Target, 3-hydroxyacyl-[acyl-carrier-protein] dehydratase FabZ from Sorangium cellulosum: MPERTQAPVTLDIHQILSILPHRYPLVMVDRVTEITANKCIRGYKCVAYNEPWFQGHFPQRPIMPGVLILESLTQLGGILAYASDPFDATSNLMFFLGIDKAKFRHTVTPGDRLDLYAEVLHHRSNVWKLRGEASVDGTLCAEGEMLASIVDREP

Starting nanobody binder, numbered sequentially along the chain: DVQLVESGGGLVQAGGSLRLSCAASGFTLSKYPMYWGRQAPGKGREWVSDIPGFDDSAYYASSVKGRFTISRDNAKNTLYLQMNNLKPEDTALYYCVKLSKDSDDKIYWVWGQGTQVTVSS

Here is the predicted structure of the unmutated complex.
């Protein structure tokens, strides 16, 4: 008989890499800590000084680029969408359509654990709209809404 | 309706080979990352290998890398684990594993019944 785990599901980096096609240096989620299909997901990224963008952003003042914080939320949302309604990744891909209501409220720096939260605002057919929030030590650092669609892989 | 049926286990001498199969039904295997796990006697479960749904790139635990190969045949909806140069410490119940959701949209790991691999020295 098939068996279900009794503990809440968490995903480690190898499991995340089995779901997301992103690879170094652009994989932006280190752990998934909570996931409820069609509803919400939580995870985090550890922000480290040796990440390549700190060479240029900025010399003598390392700050995680805001657009990469949004990318972290988008990747987290992608895990939620895939786990909720899998698509055939050999013939389809998730096409990013836009970001609305993006706000950056606090800087994120090396040494921070960037806590990530995404929730489904709307899902119809192949179109997903998600809200994301990124926080450090309980302080909201960035937020936004992401819109994506599952499309044919052909260019 | 999700079924994962492992087969191909057995008794083999150290240095030998086995090929495990996992026949999947109730879902399209190519849409999901698929996993092999194992549980040795008296030990906890451990992840052995995985293959993503979007390509055939694979991950292997350090204890099996270079000896085991995960693959799948999407036309047969079947996952495989080729195990070469087997060692006594590979003795375990081997499971095909999938991330699934229930009717309440809770996410959980589904483990099959398992197939026993026993490696004698």
């Amino acid at each position: 008989m098939p068996e279900r785990t009794q503990a809440p599901v968490t995903l480690d980096i190898h499991q995340i890499l089995s779901i997301l096609p992103h690879r170094y240096p652009l994989v932006m989620v280190d752990r998934v800590t909570e996931i409820t299909a069609n509803k919400c997901i939580r995870g985090y990224k550890c922000v480290a000084y040796n990440e390549p963008w700190f060479q240029g952003h900025f010399p003598q003042r390392p700050i995680m680029p805001g657009v990469l914080i949004l990318e972290s939320l988008t990747q987290l949302g992608g895990i939620l969408a895939y786990a909720s309604d899998p698509f055939d990744a050999t013939s389809n891909l998730m096409f990013f359509l836009g970001i609305d209501k993006a706000k950056f409220r606090h800087t994120v720096t090396p040494g921070d654990r960037l806590d990530l939260y995404a929730e489904v605002l709307h899902h119809r057919s192949n179109v997903w709209k998600l809200r994301g929030e990124a926080s450090v030590d309980g302080t909201l650092c960035a937020e936004g809404e992401m819109l994506a669609s599952i499309v044919d892989r052909e260019p | 309706d999700v079924q994962l049926v492992e087969s191909g286990g057995g008794l083999v001498q150290a240095g030998g080979s086995l090929r495990l199969s996992c026949a999947a039904s109730g879902f399209t295997l190519s849409k999901y990352p698929m996993y092999w796990g194992r549980q040795a006697p008296g030990k906890g479960r451990e992840w052995v290998s995985d293959i993503p749904g979007f390509d055939d790139s694979a991950y292997y635990a350090s204890s099996v890398k270079g000896r085991f190969t995960i693959s799948r045949d999407n036309a047969k909806n079947t996952l495989y684990l080729q195990m070469n140069n087997l060692k006594p410490e590979d003795t375990a119940l081997y499971y095909c594993v999938k991330l699934s959701k229930d009717s309440d949209d809770k996410i959980y790991w589904v483990w099959g019944q398992g197939t026993q691999v026993t490696v004698s020295s």

Every structure and binding outcome described here is a computational prediction rather than a measurement.

## Trial 1: position 107

Q: With the starting design as the reference, what does p.Ile107Trp in the binder's CDR3 do?

A: Predicted binding is greatly reduced, and the reference stays. Ile107 rests against a hydrophobic patch formed by target Val9, Ile35 and Ala37. With tryptophan, the binder cannot be placed reliably, which suggests that the indole is too bulky for this patch.

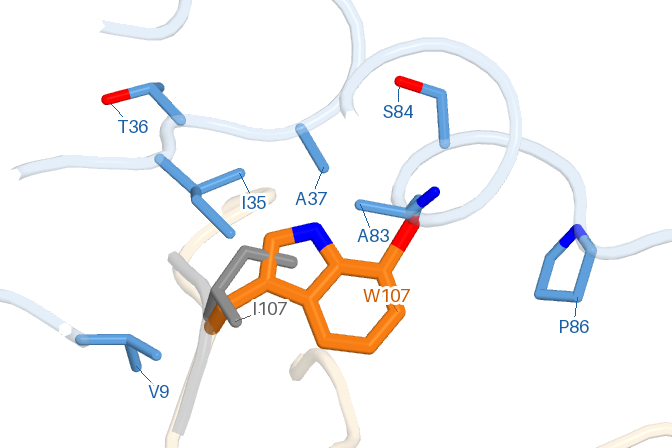
The p.Ile107Trp site, with the old side chain gray, the new one orange, and target residues including Val9, Ile35 and Ala37 blue. The close-ups each come from a single predicted structure, whose polar contacts are dashed; the discussion ignores those that don't recur across predictions.

## Trial 2: position 50

Q: How does p.Asp50Thr, which removes a charge from CDR2, fare?

A: It ranks far worse and is dropped. Both side chains only graze target His14 and Ser18. Binder Asp1 gains a salt bridge to target Arg4 and binder Trp47 meets target His14, so the contacts do not explain the decline.

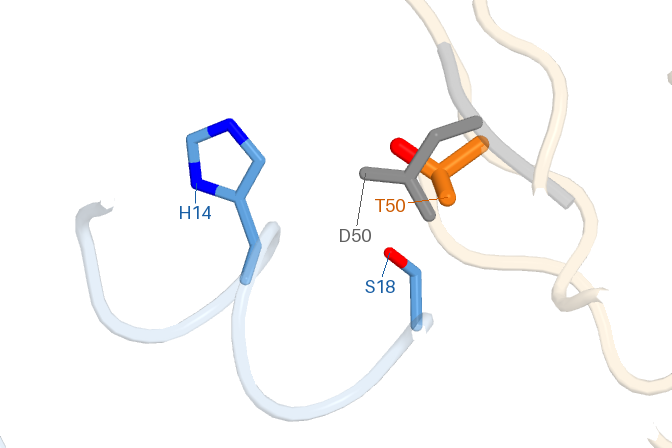
The p.Asp50Thr site beside target His14 and Ser18.

## Trial 3: position 57

Q: What follows from lengthening a polar CDR2 side chain with p.Ser57Gln?

A: The mutation is computed to be unfavorable and is not kept. Serine hardly reaches target Arg23, whereas glutamine hydrogen-bonds to it, and binder Phe54 adds contacts with target Arg23 and Thr90. These gains leave the result unexplained: an extra hydrogen bond need not improve a design.

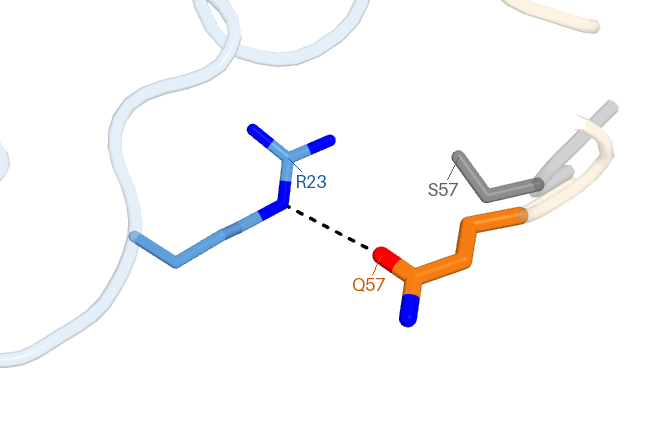
The p.Ser57Gln site with target Arg23.

## Trial 4: position 105

Q: What happens when p.Asp105Gly removes a CDR3 side chain?

A: Predicted binding is reduced, so Asp105 stays. Glycine preserves the backbone hydrogen bond with target Ala37 but gives up packing against target Ala37 and Asn38. Among other shifts, binder Arg45 loses its salt bridge to target Glu3. Lost packing or a more flexible loop may be responsible.

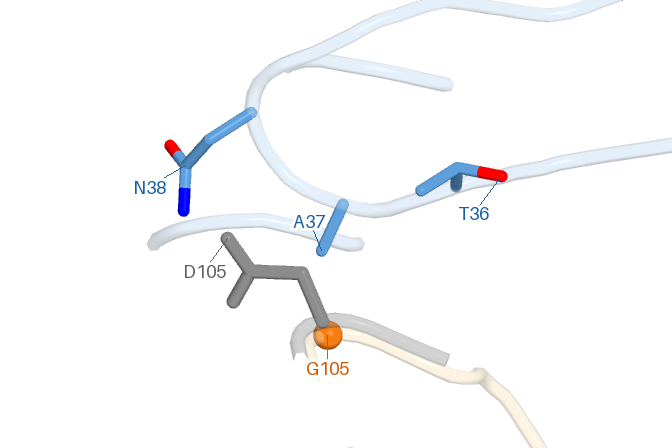
The p.Asp105Gly site with target Thr36, Ala37 and Asn38.

## Trial 5: position 53

Q: What is the effect of adding an amide to CDR2 through p.Gly53Asn?

A: It is predicted to boost binding, and this variant becomes the reference. Glycine only brushes the target, while asparagine hydrogen-bonds to Tyr82 on a target helix. Binder Val110 also gains contact with target Pro2. The short amide plausibly helps by reaching a polar partner that glycine cannot engage.

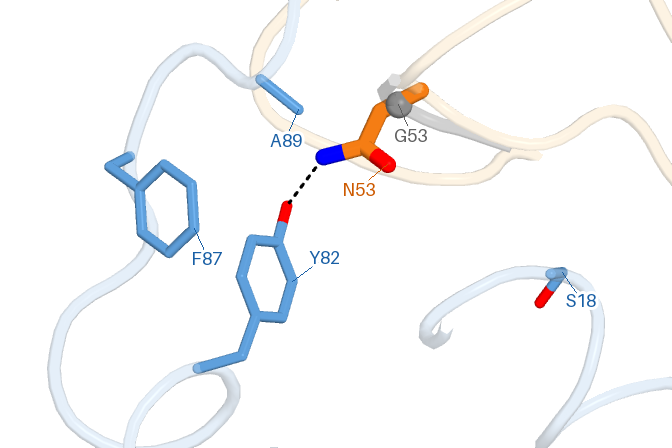
The p.Gly53Asn site among target Ser18, Tyr82, Phe87 and Ala89.

## Trial 6: position 30

Q: How does a positive charge in CDR1, from p.Ser30Lys, affect the design?

A: Predicted binding is essentially unchanged, and the reference keeps Ser30. A hydrogen bond to target Asp88 gives way to a salt bridge and packing with the same residue. The cost of desolvating and ordering a long lysine may offset the attraction between the charges.

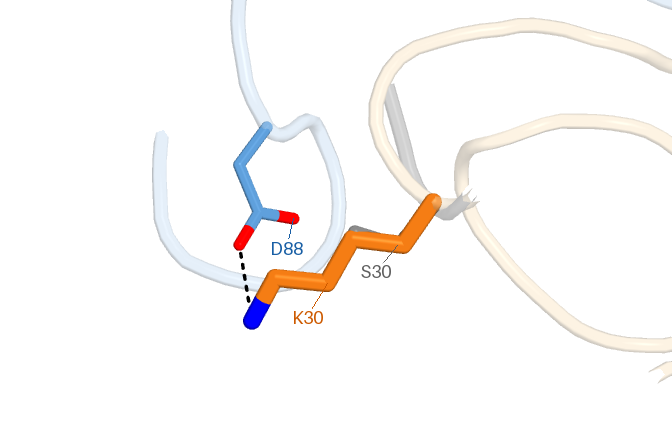
The p.Ser30Lys site with target Asp88.

## Trial 7: position 52

Q: Where does p.Pro52Tyr in CDR2 rank against the reference?

A: It ranks worse and is set aside. Proline lies against target Ser18, and tyrosine extends to target Leu17 as well. However, nearby binder Phe54 loses its packing with target Ser18 and Ile19. The larger ring may gain its contact at a neighbor's expense.

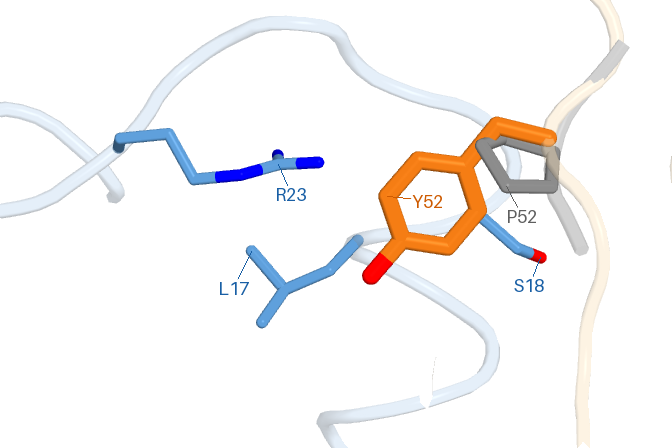
The p.Pro52Tyr site near target Leu17, Ser18 and Arg23.

## Trial 8: position 107

Q: What comes of moving a side-chain branch in CDR3 with p.Ile107Leu?

A: Predicted binding is slightly improved, and Leu107 joins Asn53 in the reference. Both isomers touch target Val9, Ile35, Ala37 and Ala83, so leucine may simply fit the patch a little better. Binder Trp47 and Asp50 also gain contacts with target His14, which could contribute.

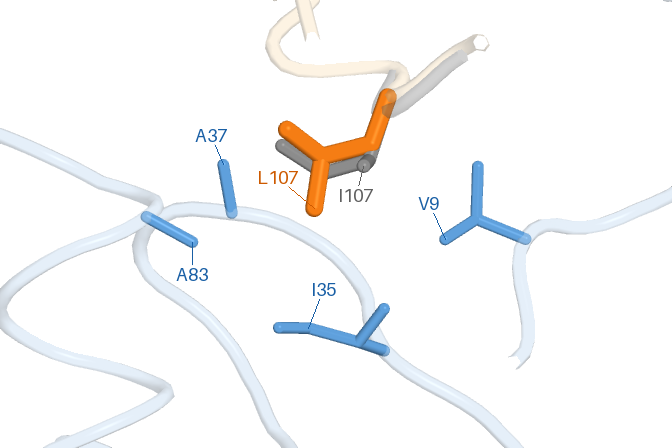
The p.Ile107Leu site with target Val9, Ile35, Ala37 and Ala83.

## Trial 9: position 54

Q: How does the smaller hydrophobic side chain of p.Phe54Val perform in CDR2?

A: It is inferior by the score, so Phe54 remains. The phenyl ring spans target Ser18, Ile19, Leu20 and Pro21, where a helix runs into a loop. Valine contacts target Ala89 instead and is probably too short to cover that largely nonpolar surface.

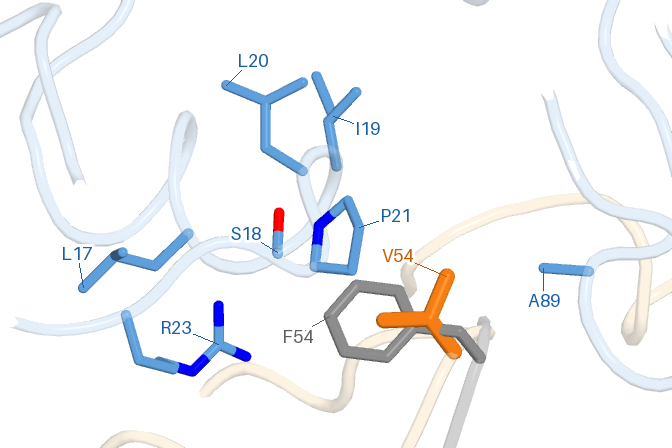
The p.Phe54Val site with target residues including Ser18, Ile19, Leu20, Pro21 and Ala89.

## Trial 10: position 35

Q: What does exchanging aromatic rings in CDR1, through p.Tyr35His, do?

A: The variant ranks about the same, and the reference is retained. Tyrosine sits against target Gln15 and Ser18 and hydrogen-bonds to the latter, while histidine only skims them. That bond appears dispensable here, although new packing between binder Pro33 and target Tyr82 may compensate.

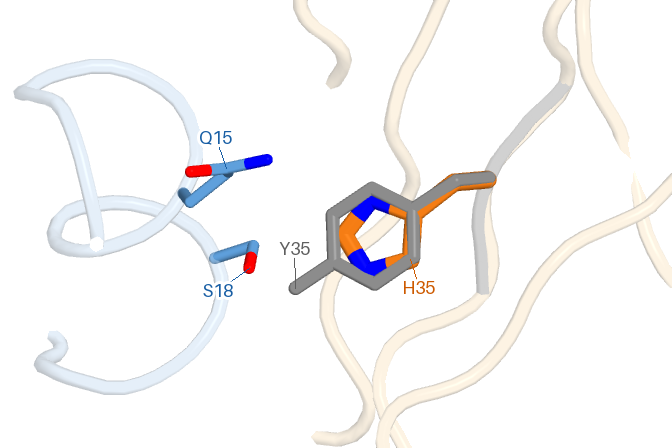
The p.Tyr35His site beside target Gln15 and Ser18.

## Trial 11: position 105

Q: How does p.Asp105Gly fare in a binder carrying Asn53 and Leu107?

A: It is again computed to be unfavorable and is left out. In this reference, Asp105 hydrogen-bonds to target Asn38 besides packing against it and target Ala37. Glycine retains only the backbone bond to Ala37. Binder Lys101 and Leu107 also lose their packing on that alanine, suggesting a looser local fit.

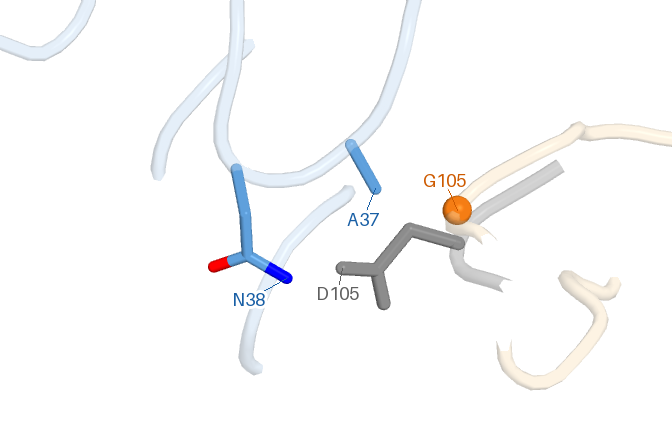
The p.Asp105Gly site with target Ala37 and Asn38.

## Trial 12: position 105

Q: What about a large aromatic at the same position, p.Asp105Trp?

A: It is predicted to diminish binding sharply and is rejected. Tryptophan keeps the backbone bond and the packing at target Ala37 and Asn38, and reaches target Ser84, but loses the hydrogen bond to Asn38. Binder Lys101 also comes off target Ala37. Since glycine costs less, the added bulk is a likely factor.

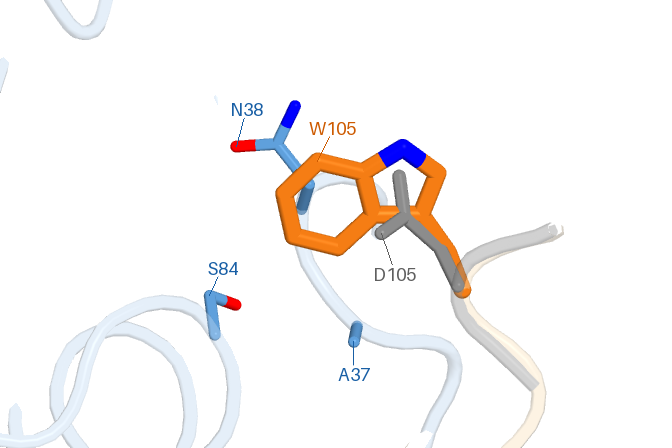
The p.Asp105Trp site with target Ala37, Asn38 and Ser84.

## Trial 13: position 54

Q: What results when p.Phe54Gln makes this CDR2 position polar?

A: Predicted binding is reduced, and the reference stands. Glutamine hydrogen-bonds to the backbone of target Leu20 but surrenders the ring's packing from target Ser18 through Pro21. Together with the valine result, this suggests that broad nonpolar coverage is what counts here.

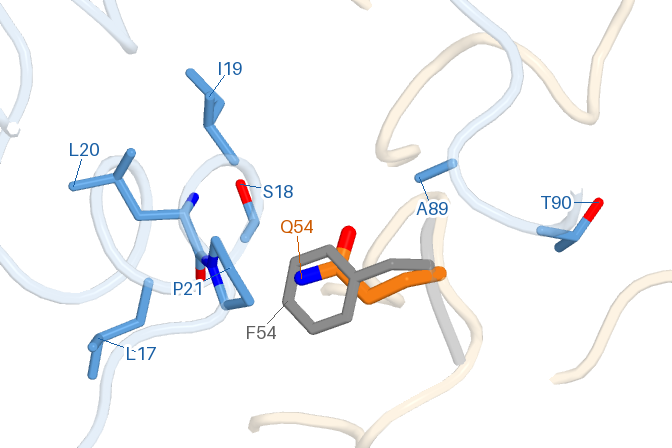
The p.Phe54Gln site with target residues including Ser18, Ile19, Leu20 and Pro21.

## Trial 14: position 109

Q: How does the design respond to a smaller aromatic in CDR3, p.Trp109Tyr?

A: It ranks far worse, so Trp109 is kept. Tryptophan lies against target Thr5, Leu11 and Gln15 while its backbone hydrogen-bonds to Thr5. Tyrosine instead touches target Glu3 and Val9 and bonds to the backbone of target Thr10, and binder Arg45 shifts from target Glu3 to Arg4. The indole seems to hold the target's N-terminal stretch in register.

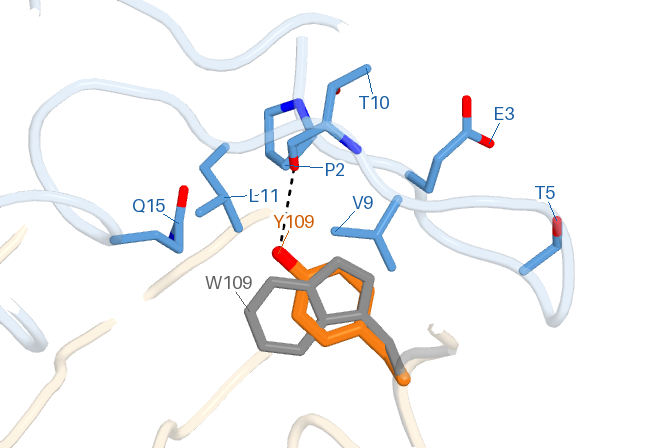
The p.Trp109Tyr site with target residues including Glu3, Thr5, Val9, Thr10, Leu11 and Gln15.

## Trial 15: position 107

Q: What difference does the unbranched side chain of p.Leu107Met make?

A: It is computed to be roughly neutral, and Leu107 stays. Methionine still covers target Val9, Ile35 and Ala37, though it misses target Ala83. The patch appears to accept several nonpolar side chains of moderate size.

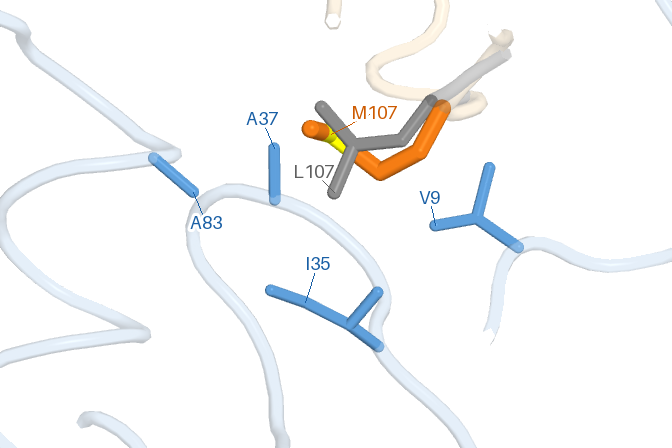
The p.Leu107Met site with target Val9, Ile35, Ala37 and Ala83.

## Trial 16: position 29

Q: What is the outcome of p.Leu29Phe in CDR1?

A: It is slightly superior by the score and enters the reference. Neither residue makes lasting contact with the target, and binder Asp102 loses its salt bridge to target Arg4, so the contacts do not account for the gain. Firmer packing within the binder is one possibility.

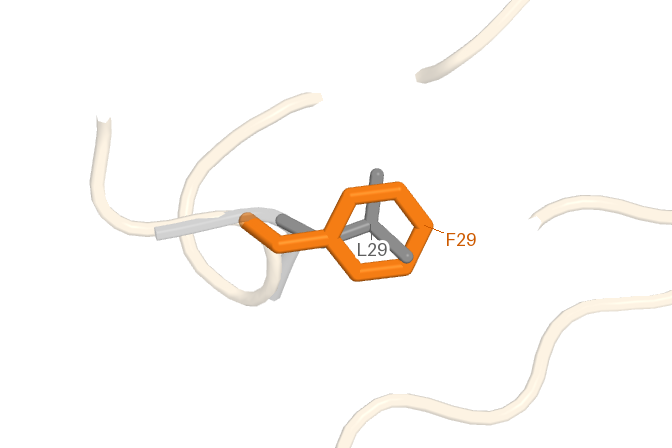
The p.Leu29Phe site, with no target residue near enough to be drawn.

## Trial 17: position 101

Q: What happens when p.Lys101Met removes a CDR3 charge while keeping a long side chain?

A: The mutation is computed to be strongly unfavorable and is discarded. Methionine still touches target Ala37 but cannot replace lysine's hydrogen bond to the backbone of target Ser84. Binder Asp105 also loses its backbone bond to target Ala37 and its packing on Ala37 and Asn38. The lysine's amino group may therefore anchor this part of the loop.

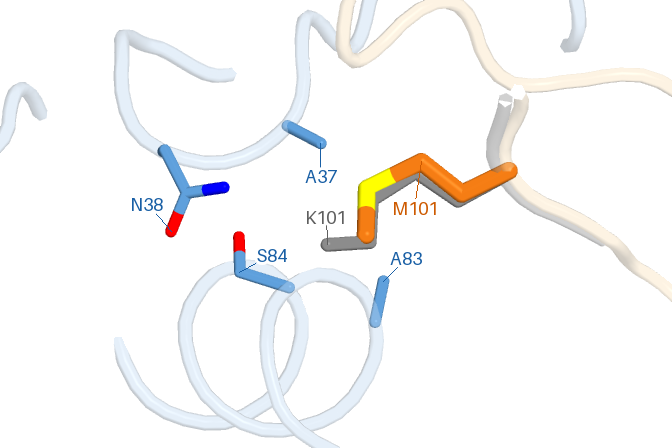
The p.Lys101Met site with target Ala37, Asn38, Ala83 and Ser84.

## Trial 18: position 105

Q: What does p.Asp105Gly do once the binder also carries Phe29?

A: Predicted binding is about unchanged, and the reference keeps Asp105. As before, glycine holds the backbone bond to target Ala37 while losing the packing there and the contacts with target Asn38. The contacts do not show why this now costs less, but the side chain's value seems to depend on the rest of the design.

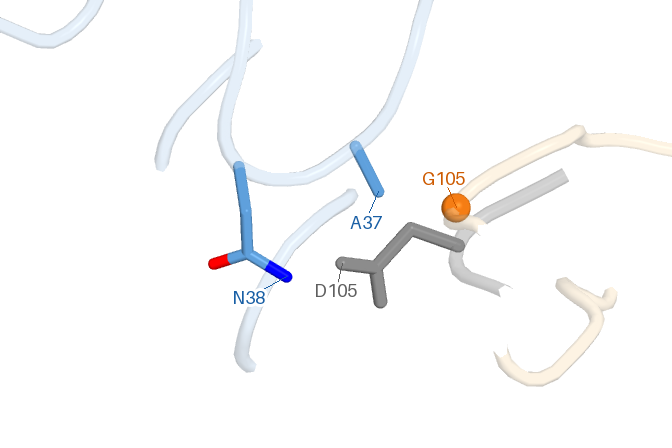
The p.Asp105Gly site beside target Ala37 and Asn38.

## Trial 19: position 35

Q: How does a short polar residue in CDR1, from p.Tyr35Thr, compare?

A: It is predicted to diminish binding and is not adopted. Threonine loses tyrosine's contacts with target Gln15 and Ser18, and binder Trp47 also comes away from Gln15. Because histidine is tolerated, a ring that fills this space may matter more than a hydroxyl group.

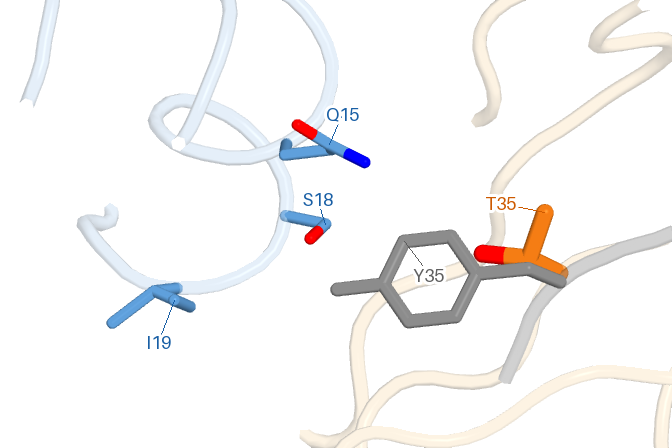
The p.Tyr35Thr site with target Gln15, Ser18 and Ile19.

## The design and its target

The best design overall carries p.Leu29Phe, p.Gly53Asn and p.Ile107Leu. It ranks far better than the start, and its interface is predicted with confidence.

Its sequence: DVQLVESGGGLVQAGGSLRLSCAASGFTFSKYPMYWGRQAPGKGREWVSDIPNFDDSAYYASSVKGRFTISRDNAKNTLYLQMNNLKPEDTALYYCVKLSKDSDDKLYWVWGQGTQVTVSS

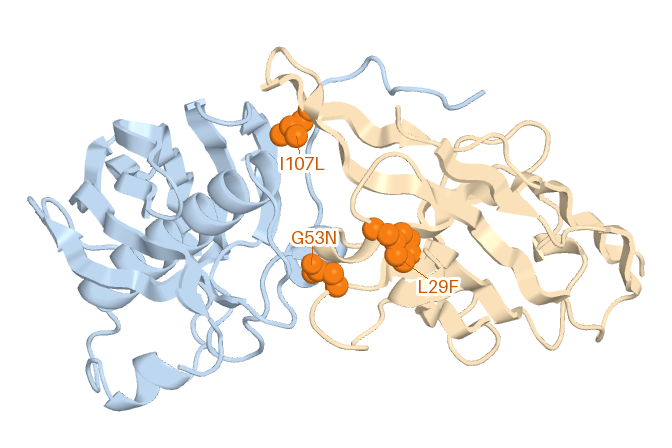
The whole final complex, with the target pale blue, the binder pale orange, and the side chains changed by p.Leu29Phe, p.Gly53Asn and p.Ile107Leu as orange spheres.

In the binder's CDR3, the predictions favor tryptophan at 109 against target Thr5, Leu11 and Gln15, and lysine at 101 to bond with the backbone of target Ser84. Position 107 suits a medium-sized hydrophobic residue, with leucine narrowly preferred, on target Val9, Ile35, Ala37 and Ala83. Aspartate is the most dependable choice tried at 105, beside target Ala37 and Asn38.

In CDR2, they favor phenylalanine at 54 across target Ser18 to Pro21, asparagine at 53 to reach target Tyr82, and keeping binder Asp50, Pro52 and Ser57. In CDR1, they favor a ring at 35, facing target Gln15 and Ser18, and mildly prefer phenylalanine at 29.

They disfavor bulky aromatics at binder positions 52, 105 and 107, tyrosine at 109, threonine at 50, methionine at 101, and loss of the ring at 35 or 54. A new hydrogen bond or salt bridge does not by itself improve predicted binding, particularly when it displaces existing packing.